# Designing an antibody Fv against a Dietzia Holliday junction resolvase

Target, the Holliday junction resolvase from Dietzia: MSRSKAKGTAMETLIVTALQEHLGPEICRRTTSGAKDRGDIHGLYIRGLRTVAEVKNTKATQLGTHWNEVEIERGNDDADVGILIHKRHGKGQALDQWVTLTVRELLTIITGERP

Starting Fv, with heavy (HC) and light (LC) chains each numbered sequentially: VH: EVQLVESGGGLVQPGGSLRLSCSASGFTFDGYAMHWVRQVPGKGLVWISFTHSVSDETAYADSVRGRFIISRDNAKNTLYLEMNNLRGEDTAVYYCARRYTDFDDWGQGTLVTVSS VL: DIQLTQSPDSLAVSLGERATINCKSSQSLRYKKSPRPFLNWYQQRPGQPPRLLIHWASTLASGVPDRFSGSGFGTDFTLTITSLQAEDVAIYYCQQFFKWPLTFGQGTKLEIK

Backbone model:
């Protein structure tokens, strides 16, 4: 296991644990490597909207590349919303990490329908 | 409209086996975790088992651990409960359920009777 | 396992009056860092599957009339039905989703006096 893969797994575990503590035990890491990637976290819903989440813990922030991954995963999972959860350097707590989404995602969450 | 329809219940002798099915429609089945809950007629609800949508993570009540196997076929939108070494205390109506914060989706149940 | 004990086992209440059902957990159903208890309430009318009424101890499920309410914080929870209606005749269950295995209370049968 590469150091980069170990850091990514630790970050996913950190986030999932915090989500479980606030939302319930049904949230878990997606450990399946099927034909299509559907994100890193299962069981996440925002106001009933099924949500895929990609978790990144990299030195350099590459929002464009990472967001393209989120969009592919959302399509594969037929989800309503995609989000990118990523490392906020200097902050160790799960709840202090960044969440990035587009304005389209924000409107979907607010209205319940994807424009 | 979400629909969950259980089937496969019936009369079986102690020590026997049954396989219950739960057919799902009206939602993206492989995006949701699923549960089995049973109810002895005239008695309360007892949670049995849970399975994740795309992982091998499962959970079982102690009373059925090692005898019951929960599984799913996402391509067929179907949840299963394989029940082995059945006992009289397993007699109940078996419900499948999709449970999340704002949803209340249960099937109508299927009766399993374990009797000599 | 977390044990949930409901009281009373049954009660009879006149139409239009208030019904109160209690649920006591053998341990706290909330994390220190989380404000919401992991406790649901279900209604089961005769011959029907259960229906979610209350989520997170106090949040009404979609489509549930506001004469239903829930309260509680750690181990002691209450379901209240104001202005009782005929369709409220059912068995009511509390249910915890704090840890595996998920567990239900034994149920409380509500009848019209």
């Amino acid at each position: 296991m590469s150091r980069s893969k170990a850091k990514g797994t630790a970050m996913e575990t950190l986030i999932v644990t915090a989500l479980q503590e606030h939302l319930g035990p049904e949230i878990c890491r997606r450990t399946t490597s099927g034909a299509k990637d559907r994100g890193d976290i299962h069981g996440l819903y925002i106001r009933g909207l099924r949500t895929v989440a990609e978790v990144k813990n990299t030195k350099a922030t590459q929002l464009g590349t990472h967001w393209n991954e989120v969009e592919i995963e959302r399509g594969n999972d037929d989800a309503d919303v995609g989000i990118l959860i990523h490392k906020r350097h200097g902050k160790g707590q799960a709840l202090d990490q960044w969440v990035t989404l587009t304005v389209r995602e924000l409107l979907t969450i607010i209205t319940g329908e994807r424009p | 409209e979400v629909q969950l329809v259980e089937s496969g219940g019936g009369l079986v002798q102690p020590g026997g086996s049954l396989r219950l099915s739960c057919s799902a429609s009206g939602f993206t089945f492989d995006g949701y975790a699923m549960h089995w809950v049973r109810q002895v007629p005239g008695k309360g609800l007892v949670w049995i088992s849970f399975t994740h949508s795309v992982s091998d993570e499962t959970a079982y009540a102690d009373s059925v651990r090692g005898r019951f196997i929960i599984s799913r076929d996402n391509a067929k939108n179907t949840l299963y409960l394989e029940m082995n070494n059945l006992r009289g205390e397993d007699t109940a109506v078996y419900y499948c359920a999709r449970r999340y914060t704002d949803f209340d989706d249960w099937g109508q149940g299927t009766l399993v009777t374990v009797s000599s | 396992d977390i044990q949930l004990t409901q009281s009373p086992d049954s009660l009879a209440v006149s139409l239009g009056e208030r019904a109160t059902i209690n649920c006591k957990s053998s341990q706290s159903l909330r994390y220190k860092k989380s404000p919401r208890p992991f406790l649901n309430w279900y209604q089961q009318r005769p011959g029907q599957p259960p229906r979610l009424l209350i989520h997170w101890a106090s949040t009404l499920a979609s489509g549930v009339p506001d004469r239903f309410s829930g309260s509680g914080f750690g181990t002691d929870f209450t379901l209240t039905i104001t202005s009782l209606q005929a369709e409220d005749v059912a068995i009511y269950y509390c249910q915890q989703f704090f840890k595996w295995p998920l567990t239900f209370g034994q149920g409380t049968k509500l009848e019209i006096k």

All structures and binding effects here are computed predictions, not experimental measurements.

## The first heavy loop and third light loop

Problem: The starting design, our initial reference, has no reliably modelled pose. Following HC Asp30 to Lys and LC Leu102 to Tyr, how does binding compare?

Solution: It is predicted to bind far better and becomes the reference. HC Lys30 rests against target Asp78, while LC Tyr102 packs against target Pro25 and Glu26 and hydrogen-bonds to the latter. Reversing a charge beside an acid and adding a hydrogen-bonding ring could both help.

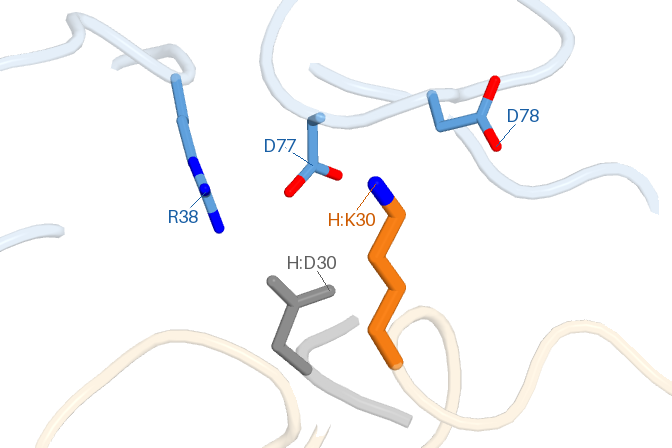
HC Asp30 to Lys near target Arg38, Asp77 and Asp78, with the old side chain gray, the new one orange and target residues blue. The close-ups each come from a single predicted structure, whose polar contacts are dashed; the text counts only contacts that most of the models share.

## The heavy-chain loops

Problem: HC Ser53, in CDR-H2, has no consistent target contact. Would HC Ser53 to Asp make a stronger or weaker candidate?

Solution: Stronger, the prediction suggests, and the edit is kept. Asp53 packs against and hydrogen-bonds to target His42, and HC His52 gains contact with target Glu26. These gains apparently outweigh the nearby like charge of target Asp77.

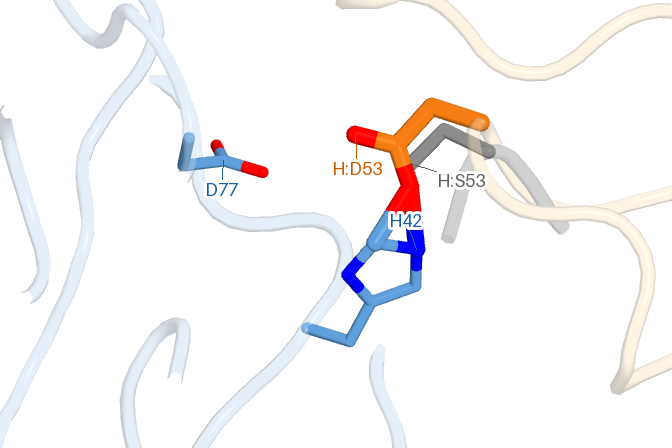
HC Ser53 to Asp with target His42 and Asp77.

Problem: HC Tyr100, in CDR-H3, lies against target Tyr45 and Gly48. Does HC Tyr100 to Leu weaken or strengthen the grip?

Solution: It weakens the modelled grip, so Tyr stays. Leu100 finds no lasting contact, and HC His52 leaves target Cys28, although HC Arg99 now meets target Tyr45. Leucine probably lacks the ring's reach and flat surface.

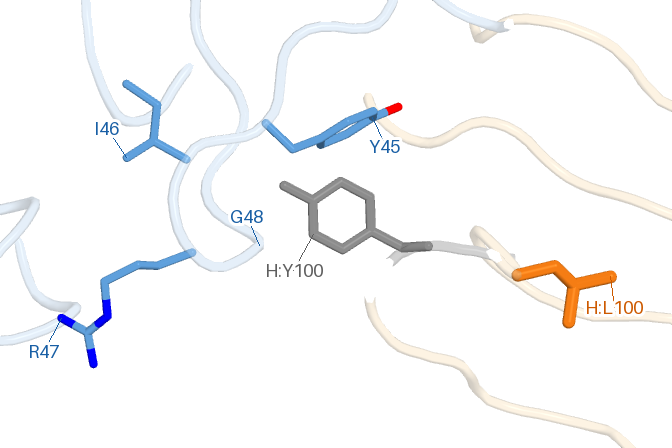
HC Tyr100 to Leu beside target Tyr45 through Gly48.

Problem: HC Gly31 makes a backbone hydrogen bond to target Tyr45, HC Val54 packs against target His42, and HC Glu57 grazes target Cys28. How does binding compare after HC Gly31 to His, Val54 to Asp and Glu57 to His?

Solution: Predicted binding is better, and all three carry forward. His31 keeps the Tyr45 bond, packs against target Arg50, and adds backbone-mediated bonds with Arg50 and Asp77. Asp54 forms salt bridges with target Arg30 and Arg38, while His57 makes no stable contact. HC Asp53 now pairs with target Arg38 and Arg50, and HC Asp56 bonds to target Thr31's backbone, though HC His52 loses Glu26. Matching acids to arginines plausibly helps, but no edit is isolated.

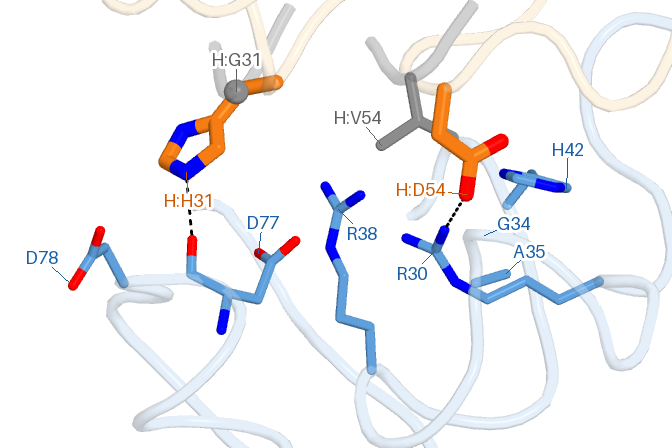
HC Gly31 to His and Val54 to Asp near target Arg30, Arg38, His42, Asp77 and Asp78.

Problem: HC His31 engages target Tyr45, Arg50 and Asp77, and HC Asp54 pairs with target Arg30 and Arg38. Would HC His31 to Lys with Asp54 to Phe be a stronger or weaker candidate?

Solution: Weaker, by prediction, and neither is kept. Lys31 gains a salt bridge with target Asp80, and Phe54 packs against target Arg38 and His42. However, position 54's salt bridges vanish, along with the HC Asp53 link to Arg38 and the HC Asp56 bond to Thr31. Disrupting this polar network may be the larger effect.

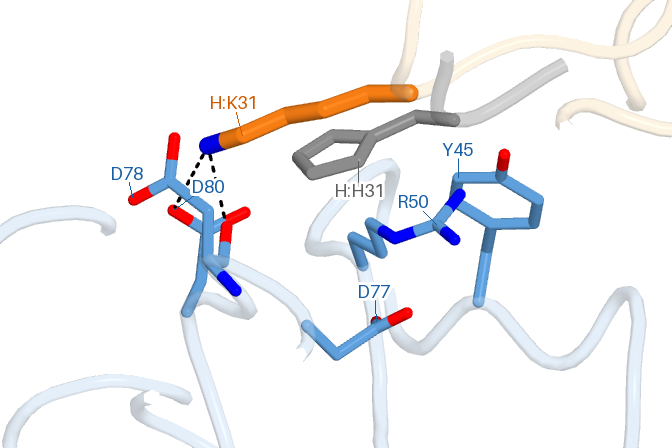
HC His31 to Lys near target Tyr45, Arg50, Asp78 and Asp80.

Problem: Next to HC His31 and its contacts, HC Tyr32 packs against target Tyr45. Do HC His31 to Gln and Tyr32 to Phe weaken or strengthen the grip?

Solution: They are expected to weaken it and are dropped. Gln31 retains target Tyr45 and Arg50 but bonds to the backbone of Asp78 instead of Asp77. Phe32 still meets Tyr45. Such similar contacts leave the decline unexplained.

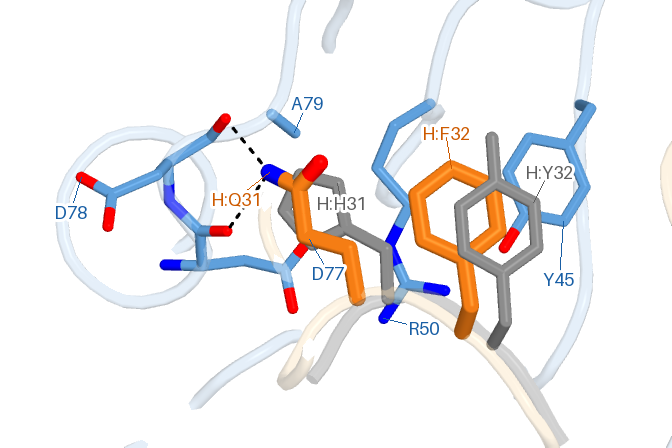
HC His31 to Gln and Tyr32 to Phe near target Tyr45, Arg50, Asp77 and Asp78.

## Both chains around target Glu21 to His42

Problem: HC His35 hydrogen-bonds to target Glu26, and LC Phe97 brushes target Leu23 and Pro25. Following HC His35 to Lys and LC Phe97 to Ile, how does binding compare?

Solution: It is predicted to be worse, so the reference stands. Lys35 has no persistent contact, and Ile97 only skims Pro25. HC Lys30 also loses target Asp78, and HC Asp53 loses its bridge to target Arg30. Positive charge alone may not replace a well-placed hydrogen bond to Glu26, though either edit could be responsible.

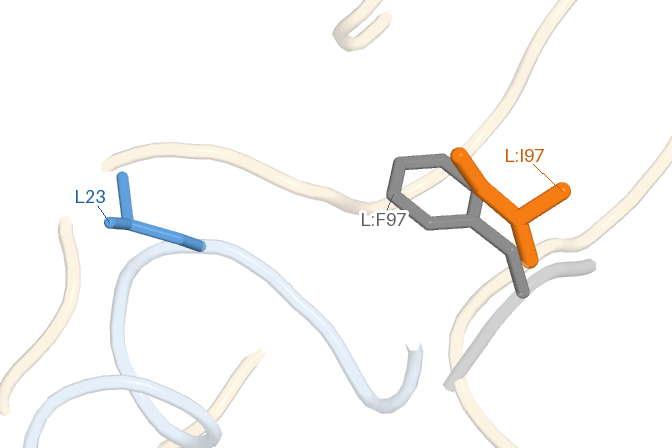
LC Phe97 to Ile beside target Leu23.

Problem: HC His52 packs against target Cys28 and His42, while HC Thr101 has no regular partner. Would HC His52 to Thr with Thr101 to His be a stronger or weaker candidate?

Solution: Stronger, according to the model, and this becomes the reference. Thr52 keeps only His42, and His101 also lacks a partner. The contacts do not explain the gain, although a smaller residue at 52 might ease crowding.

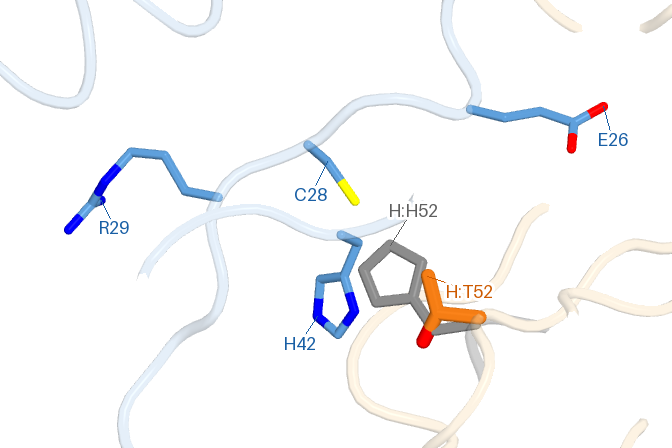
HC His52 to Thr near target Glu26, Cys28, Arg29 and His42.

Problem: HC Thr52 rests on target His42, and LC Tyr31, in CDR-L1, on target Glu21. Do HC Thr52 to Ser and LC Tyr31 to Val weaken or strengthen the grip?

Solution: They weaken the computed grip and are discarded. Both positions keep their partners, and HC Asp54 gains contact with His42. However, HC His31 and LC Ser34 lose hydrogen bonds to the backbones of target Asp78 and Glu21, respectively. Two smaller side chains may support the loops less well.

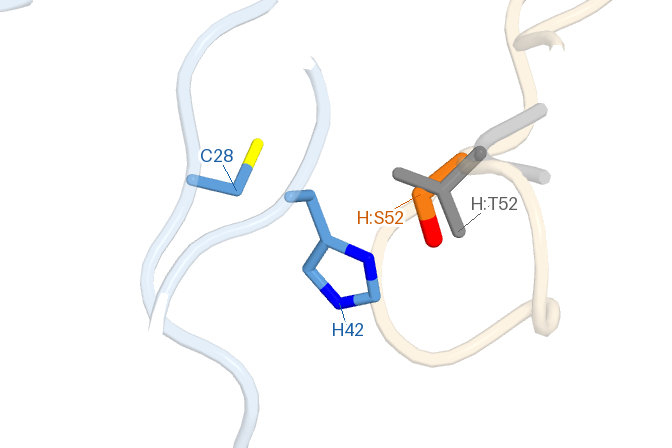
HC Thr52 to Ser with target Cys28 and His42.

## The light-chain loops and first heavy loop

Problem: LC Lys33 scarcely reaches target His22. Following LC Lys33 to Asp, how does binding compare?

Solution: Predicted binding is comparable, and Lys stays. Asp33 is equally peripheral, which probably makes the charge unimportant.

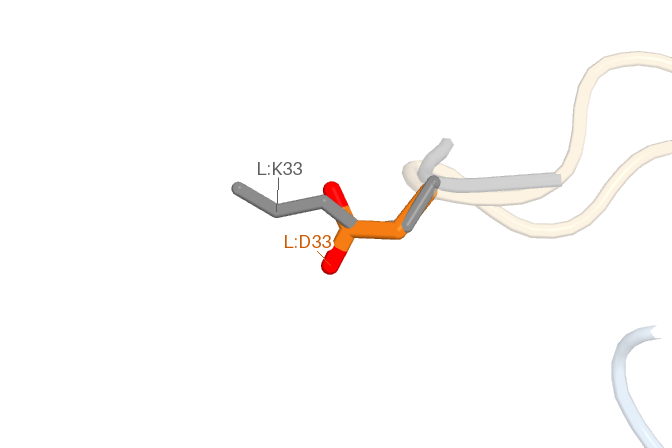
LC Lys33 to Asp, with no target residue close enough to draw.

Problem: LC Phe97, in CDR-L3, lightly touches target Leu23 and Pro25. Would LC Phe97 to Trp be a stronger or weaker candidate?

Solution: Neither; it is modelled as equivalent and is not adopted. Trp97 packs against target Gly24, seemingly exchanging one minor contact for another.

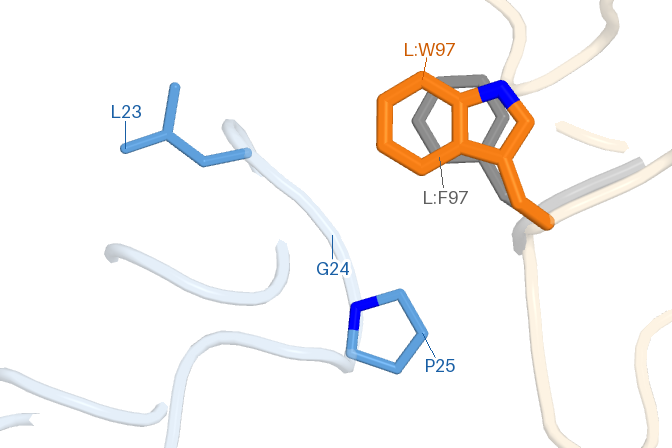
LC Phe97 to Trp beside target Leu23, Gly24 and Pro25.

Problem: HC Tyr32 lies against target Tyr45, and LC Lys33 grazes target His22. Do HC Tyr32 to Phe and LC Lys33 to Asp weaken or strengthen the grip?

Solution: Neither; the predicted grip is essentially unchanged, as is the reference. Phe32 retains Tyr45, Asp33 makes a backbone hydrogen bond to His22, and HC Tyr100 reaches target Glu26. Since Asp33 alone was neutral, the Tyr32 hydroxyl appears dispensable. This casts suspicion on HC Gln31 in the earlier pairing with Phe32.

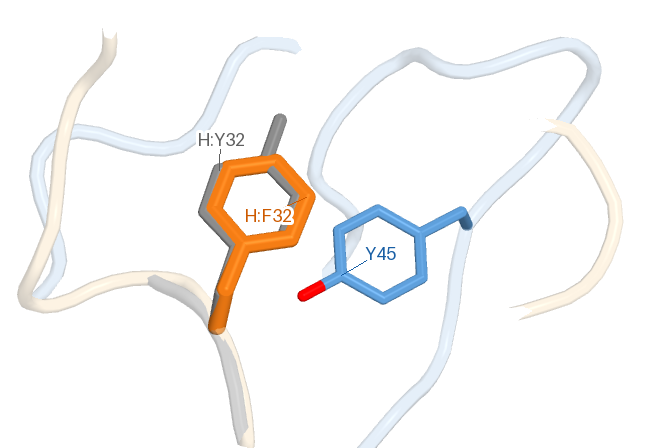
HC Tyr32 to Phe with target Tyr45.

Problem: LC Phe98 only brushes target Pro25. Following LC Phe98 to Lys, how does binding compare?

Solution: It is expected to be comparable, and Phe remains. Lys98 brushes Pro25 too, while HC His31 loses its bond to target Asp78's backbone. Position 98 probably sits too far out to matter much.

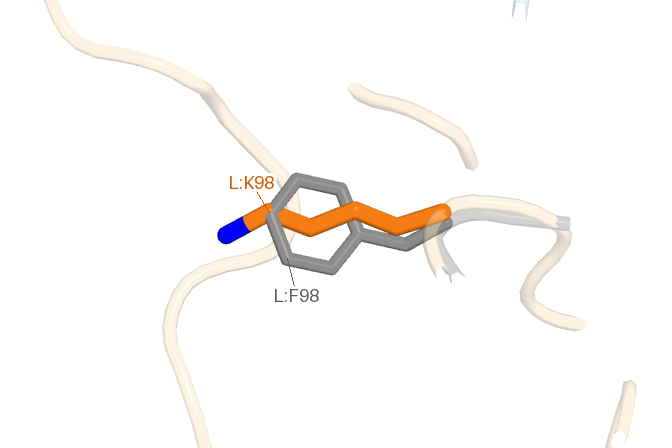
LC Phe98 to Lys, with no target residue near enough to show.

Problem: HC Thr28 and LC Lys99 lack steady partners, while HC Tyr32 meets target Tyr45. Would HC Thr28 to Lys, HC Tyr32 to Phe and LC Lys99 to Gln make a stronger or weaker candidate?

Solution: Neither; the prediction is about equal, and none is kept. Lys28 skims target Asp78, Gln99 skims target Pro25, Phe32 keeps Tyr45, and HC His31 adds packing against Asp78. These additions are presumably too marginal to help.

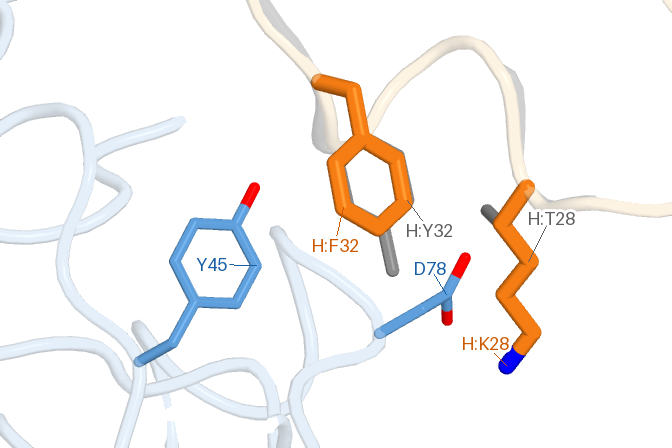
HC Tyr32 to Phe and Thr28 to Lys with target Tyr45 and Asp78.

## The whole interface

The best design carries HC Lys30, His31, Thr52, Asp53, Asp54, His57 and His101, plus LC Tyr102. It has a confidently modelled interface and is predicted to bind far better than the start.

Its sequence: VH: EVQLVESGGGLVQPGGSLRLSCSASGFTFKHYAMHWVRQVPGKGLVWISFTTDDSDHTAYADSVRGRFIISRDNAKNTLYLEMNNLRGEDTAVYYCARRYHDFDDWGQGTLVTVSS VL: DIQLTQSPDSLAVSLGERATINCKSSQSLRYKKSPRPFLNWYQQRPGQPPRLLIHWASTLASGVPDRFSGSGFGTDFTLTITSLQAEDVAIYYCQQFFKWPYTFGQGTKLEIK

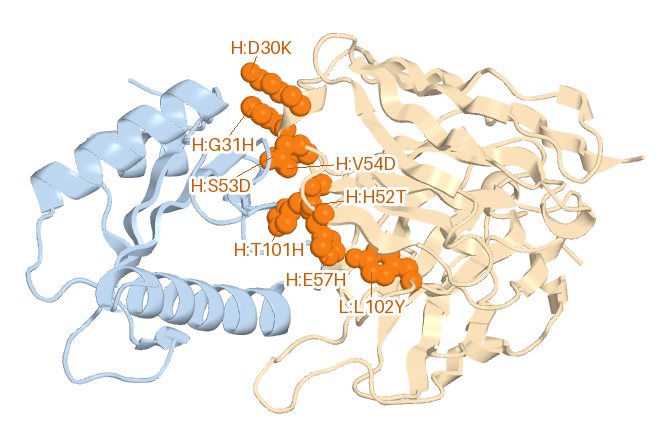
The final complex, with the target pale blue, the binder pale orange and side chains that differ from the start as orange spheres.

The predictions favor acids at HC 53 and 54, facing the target's Arg30, Arg38 and Arg50, with compact HC Thr52 and polar HC Asp56 against target His42. They favor HC Lys30 beside target Asp78, HC His31 against target Arg50, and aromatic rings at HC 32 and 100 against target Tyr45.

Target Glu26 is held by polar partners, HC His35, HC Arg99 and LC Tyr102. The target stretch from Glu21 to Pro25 is covered by aromatics, including LC Tyr31, Phe38, Trp56 and Trp100, though none of these four was tested alone.

The clearest edit to avoid is HC Tyr100 to Leu. Combinations that remove HC Asp54, replace HC His31 or His35, or shrink HC Thr52 and LC Tyr31 are also disfavored. The single edits tried at LC 33, 97 and 98 make little predicted difference.